Designing a nanobody against the lysozyme inhibitor LprI

The target is a lysozyme inhibitor LprI N-terminal domain-containing protein from Pseudoalteromonas.

Target sequence: MKRTNLMALSLLLAPSVHALDNLRDCSALESDHPEKAKKYIQCLDQNIELLKSSEQTWFQKLKLDIEKIQEDTGNTQLLPIIKRAASNQVNYMEDTCRWRYLHKMPNPTKAAIAYKTCEINLRKQNLETLKMPY

Starting nanobody, numbered sequentially rather than by an antibody scheme: EVQLVESGGGLVQAGGSLRLSCAASGSIFYFYLMRWYRQAPGKQRELVASILRSGSADYVDSVKGRFTISRDNAENTLYLQMNSLKPEDTAVYYCWDRDGEFSSKTYWGQGTQVTVSS

A model of the two together, with the target as the first chain:
Amino acid sequence: MKRTNLMALSLLLAPSVHALDNLRDCSALESDHPEKAKKYIQCLDQNIELLKSSEQTWFQKLKLDIEKIQEDTGNTQLLPIIKRAASNQVNYMEDTCRWRYLHKMPNPTKAAIAYKTCEINLRKQNLETLKMPY
Amino acid sequence: EVQLVESGGGLVQAGGSLRLSCAASGSIFYFYLMRWYRQAPGKQRELVASILRSGSADYVDSVKGRFTISRDNAENTLYLQMNSLKPEDTAVYYCWDRDGEFSSKTYWGQGTQVTVSS
């Protein structure tokens, strides 16, 4: 029988984990109601902007640290590879989310939601990669 | 905060060439659609060329065959190679970016002057 320690999880499932990311909880706005769909998309867009800002901050920190490491060690190949990896991550994210968008067409509201939720998920993953120790 | 900074403008003889650059600061690497616009004295700002992140480019008819738009996605930099310049190309050239395929967030540079003398 597969089980978790639900008693400990229920006490710890206060939304502290997502509060550490400072993202808004959009779940109460998710609805087929036309007005709630508009507000839901606005909430998703706000989270995308927060994630973009966090990605920018952590990438700038990485860039500065690597510039110093390259200066101290003479290994000048690190930053070009890191910049290329960042560019490739964007291409991966855009293609991954584009097919999800197209899968929901011709319904533009569902298509936009599919893209934006995909984008949020992939930006969270990228942010965790940017935070990895080195 | 994203800032766009154009460079490479100047004074050039008709028939000459210039290469414009637009660098994005603030570490947003992921512009989807980038464009060059220009504004001649007393005229409205007009589109010159567009390029998608894929490299797919479009041009207005008046510059086709003379201008080449390109981008370096890893450096988040946009270029405009301008060849066979004419006095009518004289304008302030502006960089413009859209922040993602389905974003309404856009950015403008402050412009660089191009002057083509006869």

Every structure and every verdict on binding here is computed, not measured.

Can D99Y be regarded as beneficial for engaging the target? In the starting design, our baseline, D99 of CDR3 forms a salt bridge with the target's K52 but lies near its like-charged E49. Prediction: No, it is detrimental. The mutant cannot be placed reliably on the target. Tyrosine removes both the repulsion and the salt bridge, and the bridge probably matters more.

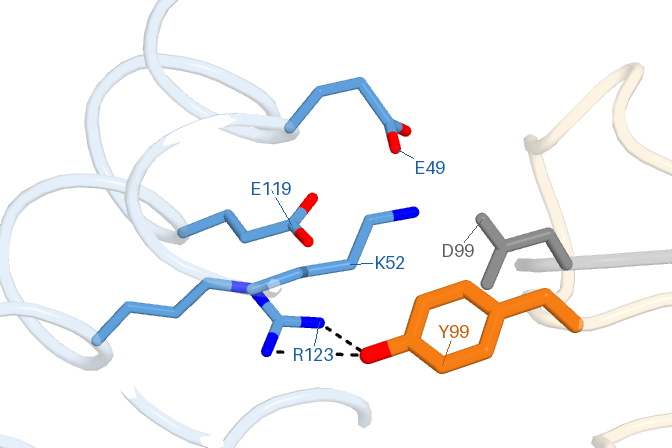
D99Y beside target E49, K52, E119 and R123, with the old side chain gray, the new one orange and target residues blue. Dashes in these pictures mark polar contacts in a single prediction; the text follows the consensus of the predictions, so the two can differ.

Should we prioritize G26T/D99R when choosing which binders to make? G26, in CDR1, hydrogen-bonds through its backbone to the target's Q56, while D99 pairs with K52. Prediction: No, deprioritize it; binding falls. No dependable arrangement emerges. Arginine might suit the target's E49 but would repel K52, though the threonine may share the blame.

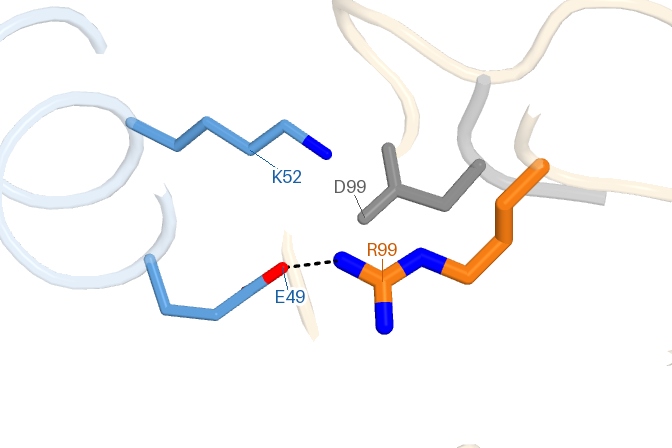
D99R with target E49 and K52.

Does Y30V strengthen the binder's hold on the target? Y30, in CDR1, only grazes the target's V90, E94 and R123. Prediction: No, binding gets weaker. The model cannot settle on a complex. Such light contacts hardly explain the loss, but valine may lack the reach or the hydroxyl this position needs.

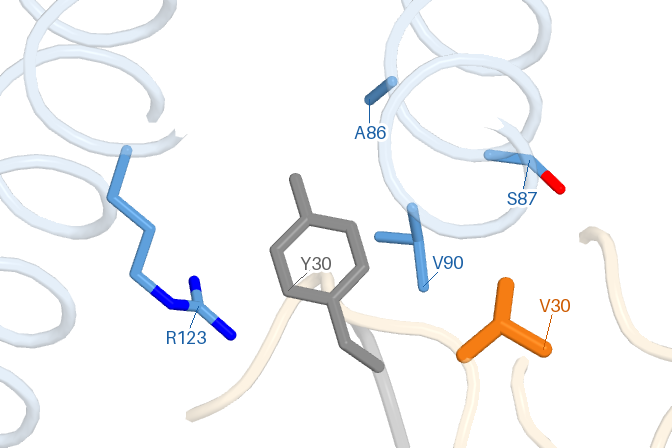
Y30V with target A86, S87, V90 and R123.

Is F29G/Y32R beneficial? Within CDR1, F29 rests against the target's F59, and Y32 brushes its E94 and R98. Prediction: No, the pair is detrimental. The mutant's placement is uncertain. Glycine may loosen the loop, and arginine may be repelled by R98, but we cannot separate the effects.

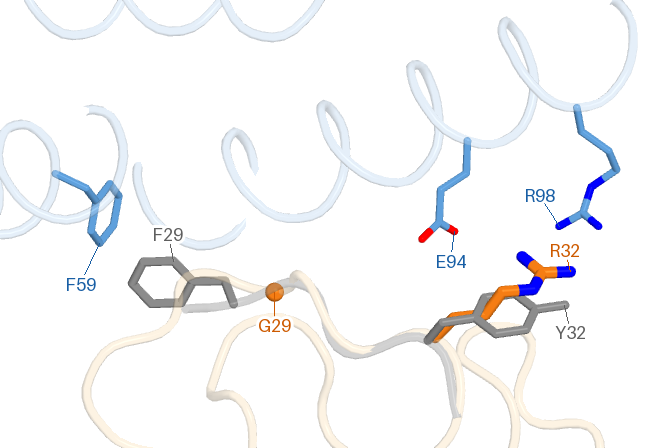
F29G/Y32R overlaid on the baseline's pose, with target F59, E94 and R98.

Should G26Y/R53W be a priority? G26 has its backbone bond to the target's Q56, and R53, in CDR2, lies against the target's V90. Prediction: No, move it down the list; binding falls. There is no trustworthy pose to inspect. Either ring could crowd the interface, and tryptophan also gives up arginine's charge and flexibility.

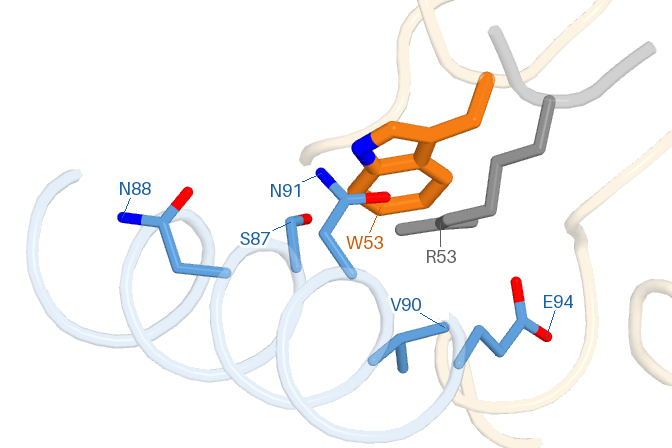
R53W with target S87, N88, V90, N91 and E94.

Does S27N tighten the hold? S27, in CDR1, makes only glancing contact with the target's Q56 and Q60. Prediction: No, binding stays roughly where it was, and we keep the baseline. N27 does hydrogen-bond to Q60, but an exposed bond may do little more than replace one to water.

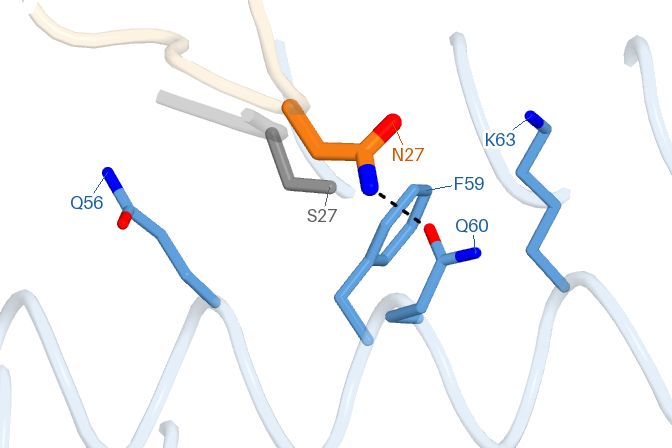
S27N with target Q56, F59, Q60 and K63.

Can Y32L/F102Y be counted as beneficial? Y32 skims the target's E94 and R98, while F102, in CDR3, packs against the target's Y101 and Y115. Prediction: No, it is detrimental. The docking becomes unreliable. Leucine offers nothing polar to its charged neighbours, and the enlarged ring at 102 may fit poorly; either could be responsible.

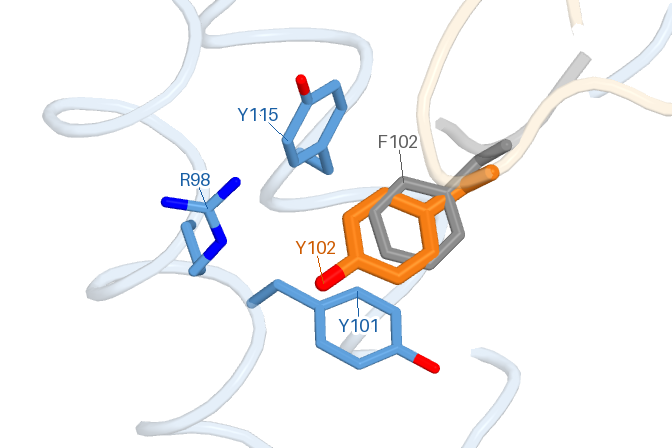
F102Y with target R98, Y101 and Y115.

Should we put G26S/S27Y forward? G26 bonds to the target's Q56 through its backbone, and S27 just reaches Q56 and Q60. Prediction: Yes, prioritize it; binding rises, and this mutant becomes the baseline. S26 hydrogen-bonds to Q56, and Y27 lies against the target's F59, Q60 and K63. The ring plausibly buries surface that serine and asparagine cannot, although neither substitution is tested alone.

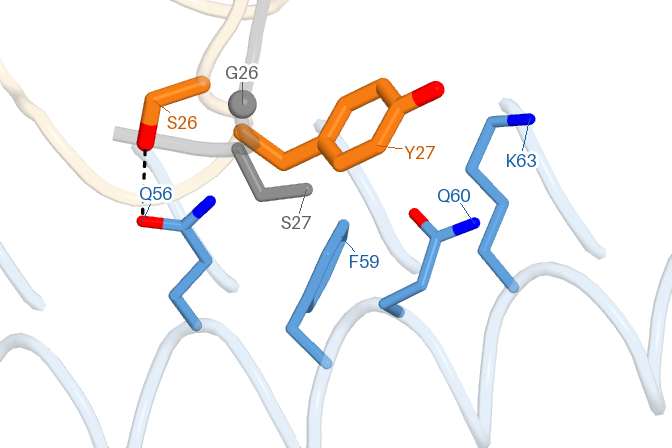
G26S/S27Y with target Q56, F59, Q60 and K63.

Does R53I strengthen binding? In the new baseline, R53 packs against the target's V90 and hydrogen-bonds to N91 and to S87, including its backbone. Prediction: No, binding gets much weaker. No credible complex is found. Isoleucine could in principle pack against valine but cannot make those hydrogen bonds, which suggests that arginine's polar tip is what counts.

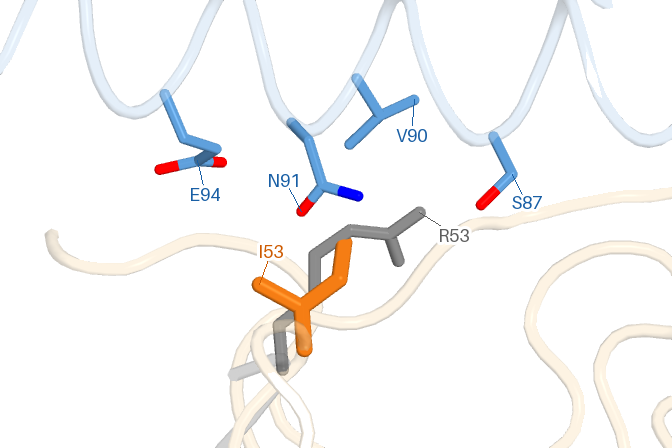
R53I with target S87, V90, N91 and E94.

Can we regard I28V/R53D as beneficial? I28, in CDR1, leans on the target's Q56, and R53 engages S87, V90 and N91. Prediction: No, it is strongly detrimental. The binding geometry is left unresolved. Aspartate is too short to stand in for arginine and brings negative charge near the target's E94. That could account for the loss, so the cost of trimming I28 remains unknown.

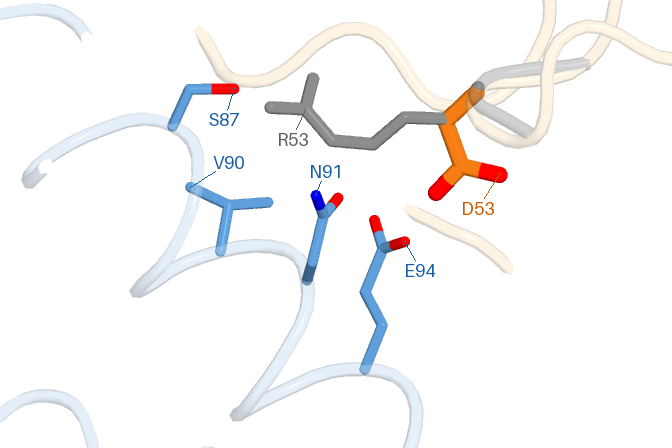
R53D overlaid on the baseline's pose, with target S87, V90, N91 and E94.

Does S26G/Y30L deserve priority? S26 hydrogen-bonds to the target's Q56, and Y30 touches its V90 only lightly. Prediction: No, deprioritize it; binding falls sharply. The nanobody finds no convincing position. As with valine, an aliphatic residue seems a poor replacement for Y30, though the return to glycine at 26 may contribute.

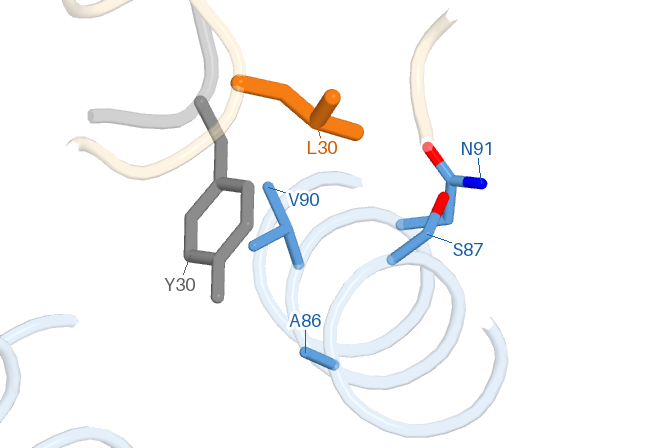
Y30L with target A86, S87, V90 and N91.

Does Y27K/F29H give a firmer grip? Y27 covers the target's F59, Q60 and K63, whereas F29 now has no consistent partner on the target. Prediction: No, binding is far weaker. The modelled complex is too uncertain to read. Lysine sacrifices the ring and puts positive charge near K63, a likely cause, but the histidine's part is unknown.

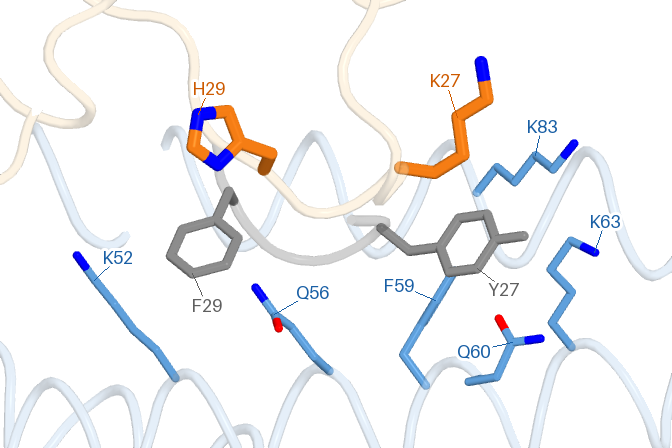
Y27K/F29H with target K52, Q56, F59, Q60, K63 and K83.

Is F29S/F102S beneficial for engaging the target? F29 still lacks a lasting contact, and F102 sits against the target's Y101 and Y115. Prediction: Yes, it is beneficial, and it becomes the baseline. S29 merely brushes the target's V90. S102 keeps the contact with Y115 and hydrogen-bonds to the target's E119 and, through backbone, to K116. In CDR1, Y27 gains a hydrogen bond to the target's Q60, I28 gains a backbone bond to Q56, and Y30 packs against Q56. Shedding bulk perhaps lets both loops seat more closely, but neither serine can claim the credit alone.

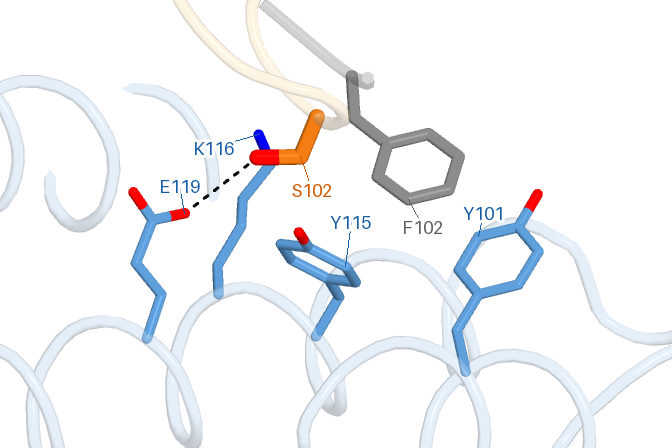
F102S with target Y101, Y115, K116 and E119.

Should we prioritize Y32H? Y32 sits at the fringe of the target's E94 and R98. Prediction: Yes, prioritize it; binding rises, and we carry it into the baseline. H32 packs against E94 and hydrogen-bonds to it. This substitution comes alone, so the gain is its own. A compact polar ring probably meets the carboxylate at a better distance than tyrosine, arginine or leucine can.

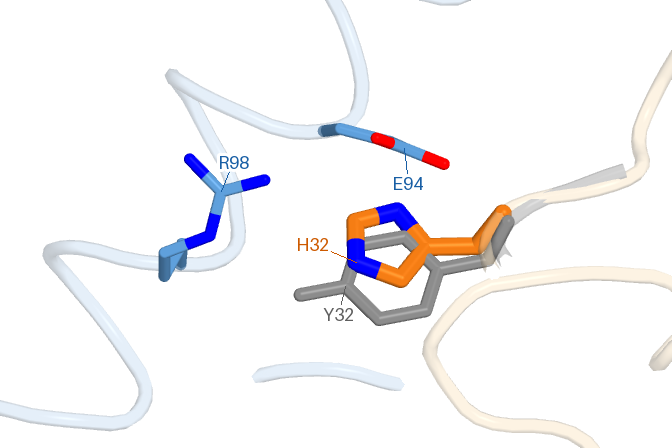
Y32H with target E94 and R98.

Does S26A/E101D strengthen the interaction? S26 now only grazes the target's Q56. The binder's E101, in CDR3, forms a salt bridge with the target's R98, hydrogen-bonds to Y115, and packs against both Y115 and the like-charged E94. Prediction: No, binding weakens greatly. No well-defined pose survives. Aspartate keeps the charge but is a carbon shorter and may fall short of those partners, although the alanine cannot be cleared.

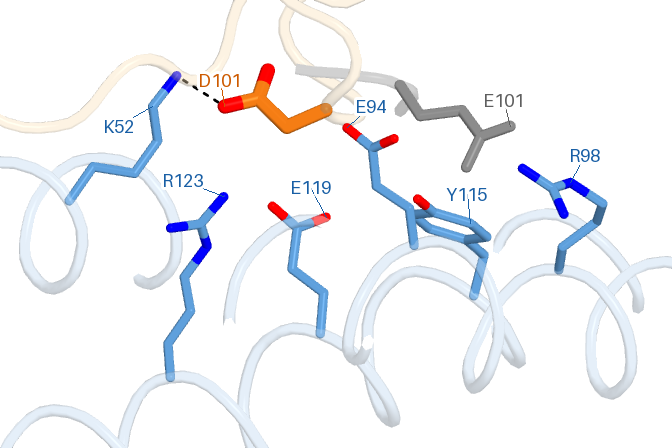
E101D with target K52, E94, R98, Y115, E119 and R123.

Can Y30I/S102Y be considered beneficial? Y30 now nestles among the target's K52, E55, Q56, V90 and R123, hydrogen-bonding to E55 and the K52 backbone. S102 engages the target's Y115, K116 and E119. Prediction: No, it is highly detrimental. The nanobody shifts, with I30 against the target's V90 and M93 and Y102 against its Y101 and Y115. The binder's S25 gains a backbone bond to Q56, Y27 leaves Q60 for K83, and I28 meets K52 but loses its bond to Q56. The new contacts apparently cannot repay the hydrogen bonds lost at both substituted positions.

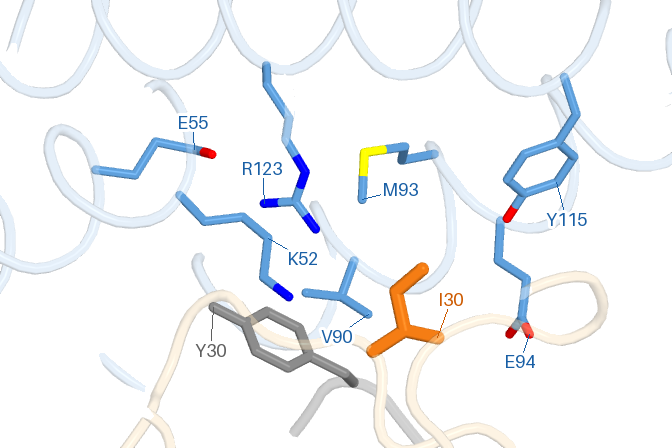
Y30I with target K52, E55, V90, M93, E94, Y115 and R123.

Should S26V/S29R be among the binders we make first? S26 has only faint contact with the target's Q56, as does S29 with V90. Prediction: No, deprioritize it; binding falls. V26 still just brushes Q56, while R29 forms a salt bridge with the target's E49 and packs against K52. Yet Y27 loses its hold on the target's Q60, and I28 loses A86. The larger side chains may pull CDR1 out of place, costing more than the bridge returns.

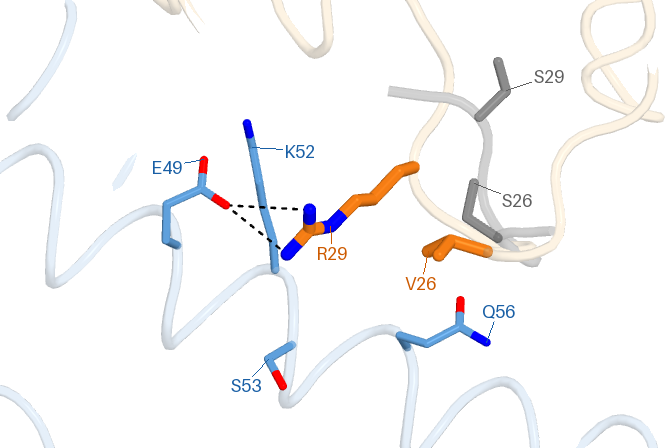
S26V/S29R with target E49, K52, S53 and Q56.

The best design overall carries G26S/S27Y/F29S/Y32H/F102S. It is predicted to bind far better than the start, with moderate confidence in the modelled interface.

Final sequence: EVQLVESGGGLVQAGGSLRLSCAASSYISYFHLMRWYRQAPGKQRELVASILRSGSADYVDSVKGRFTISRDNAENTLYLQMNSLKPEDTAVYYCWDRDGESSSKTYWGQGTQVTVSS

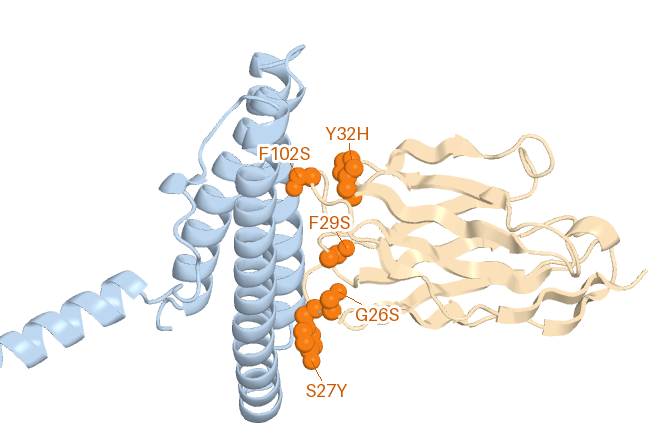
The final complex, with the target pale blue, the binder pale orange and side chains that differ from the start as orange spheres.

What, then, does this helical target want? In CDR1, the predictions favor an aromatic ring at 27 over the target's F59, Q60 and K63, the retained I28 against Q56, tyrosine at 30 bonding to E55 and K52, and histidine at 32 facing E94. In CDR2 they favor R53, long and polar enough to bond with the target's S87 and N91. In CDR3 they favor D99 for the target's K52, a full-length glutamate at 101 for R98 and Y115, and serine at 102 for K116 and E119. Serine also suits 26 and 29, though the evidence there and at 101 and 102 comes from paired substitutions. The binder's A74 and E75 meet the target's K83, and its K105 pairs with E49, but these are untested.

The predictions argue against aliphatic residues at 30, replacing R53, removing the acid at 99 and, less certainly, adding bulk at 26, 29 or 102. A new hydrogen bond or salt bridge is not enough in itself, especially when established contacts are lost to make it.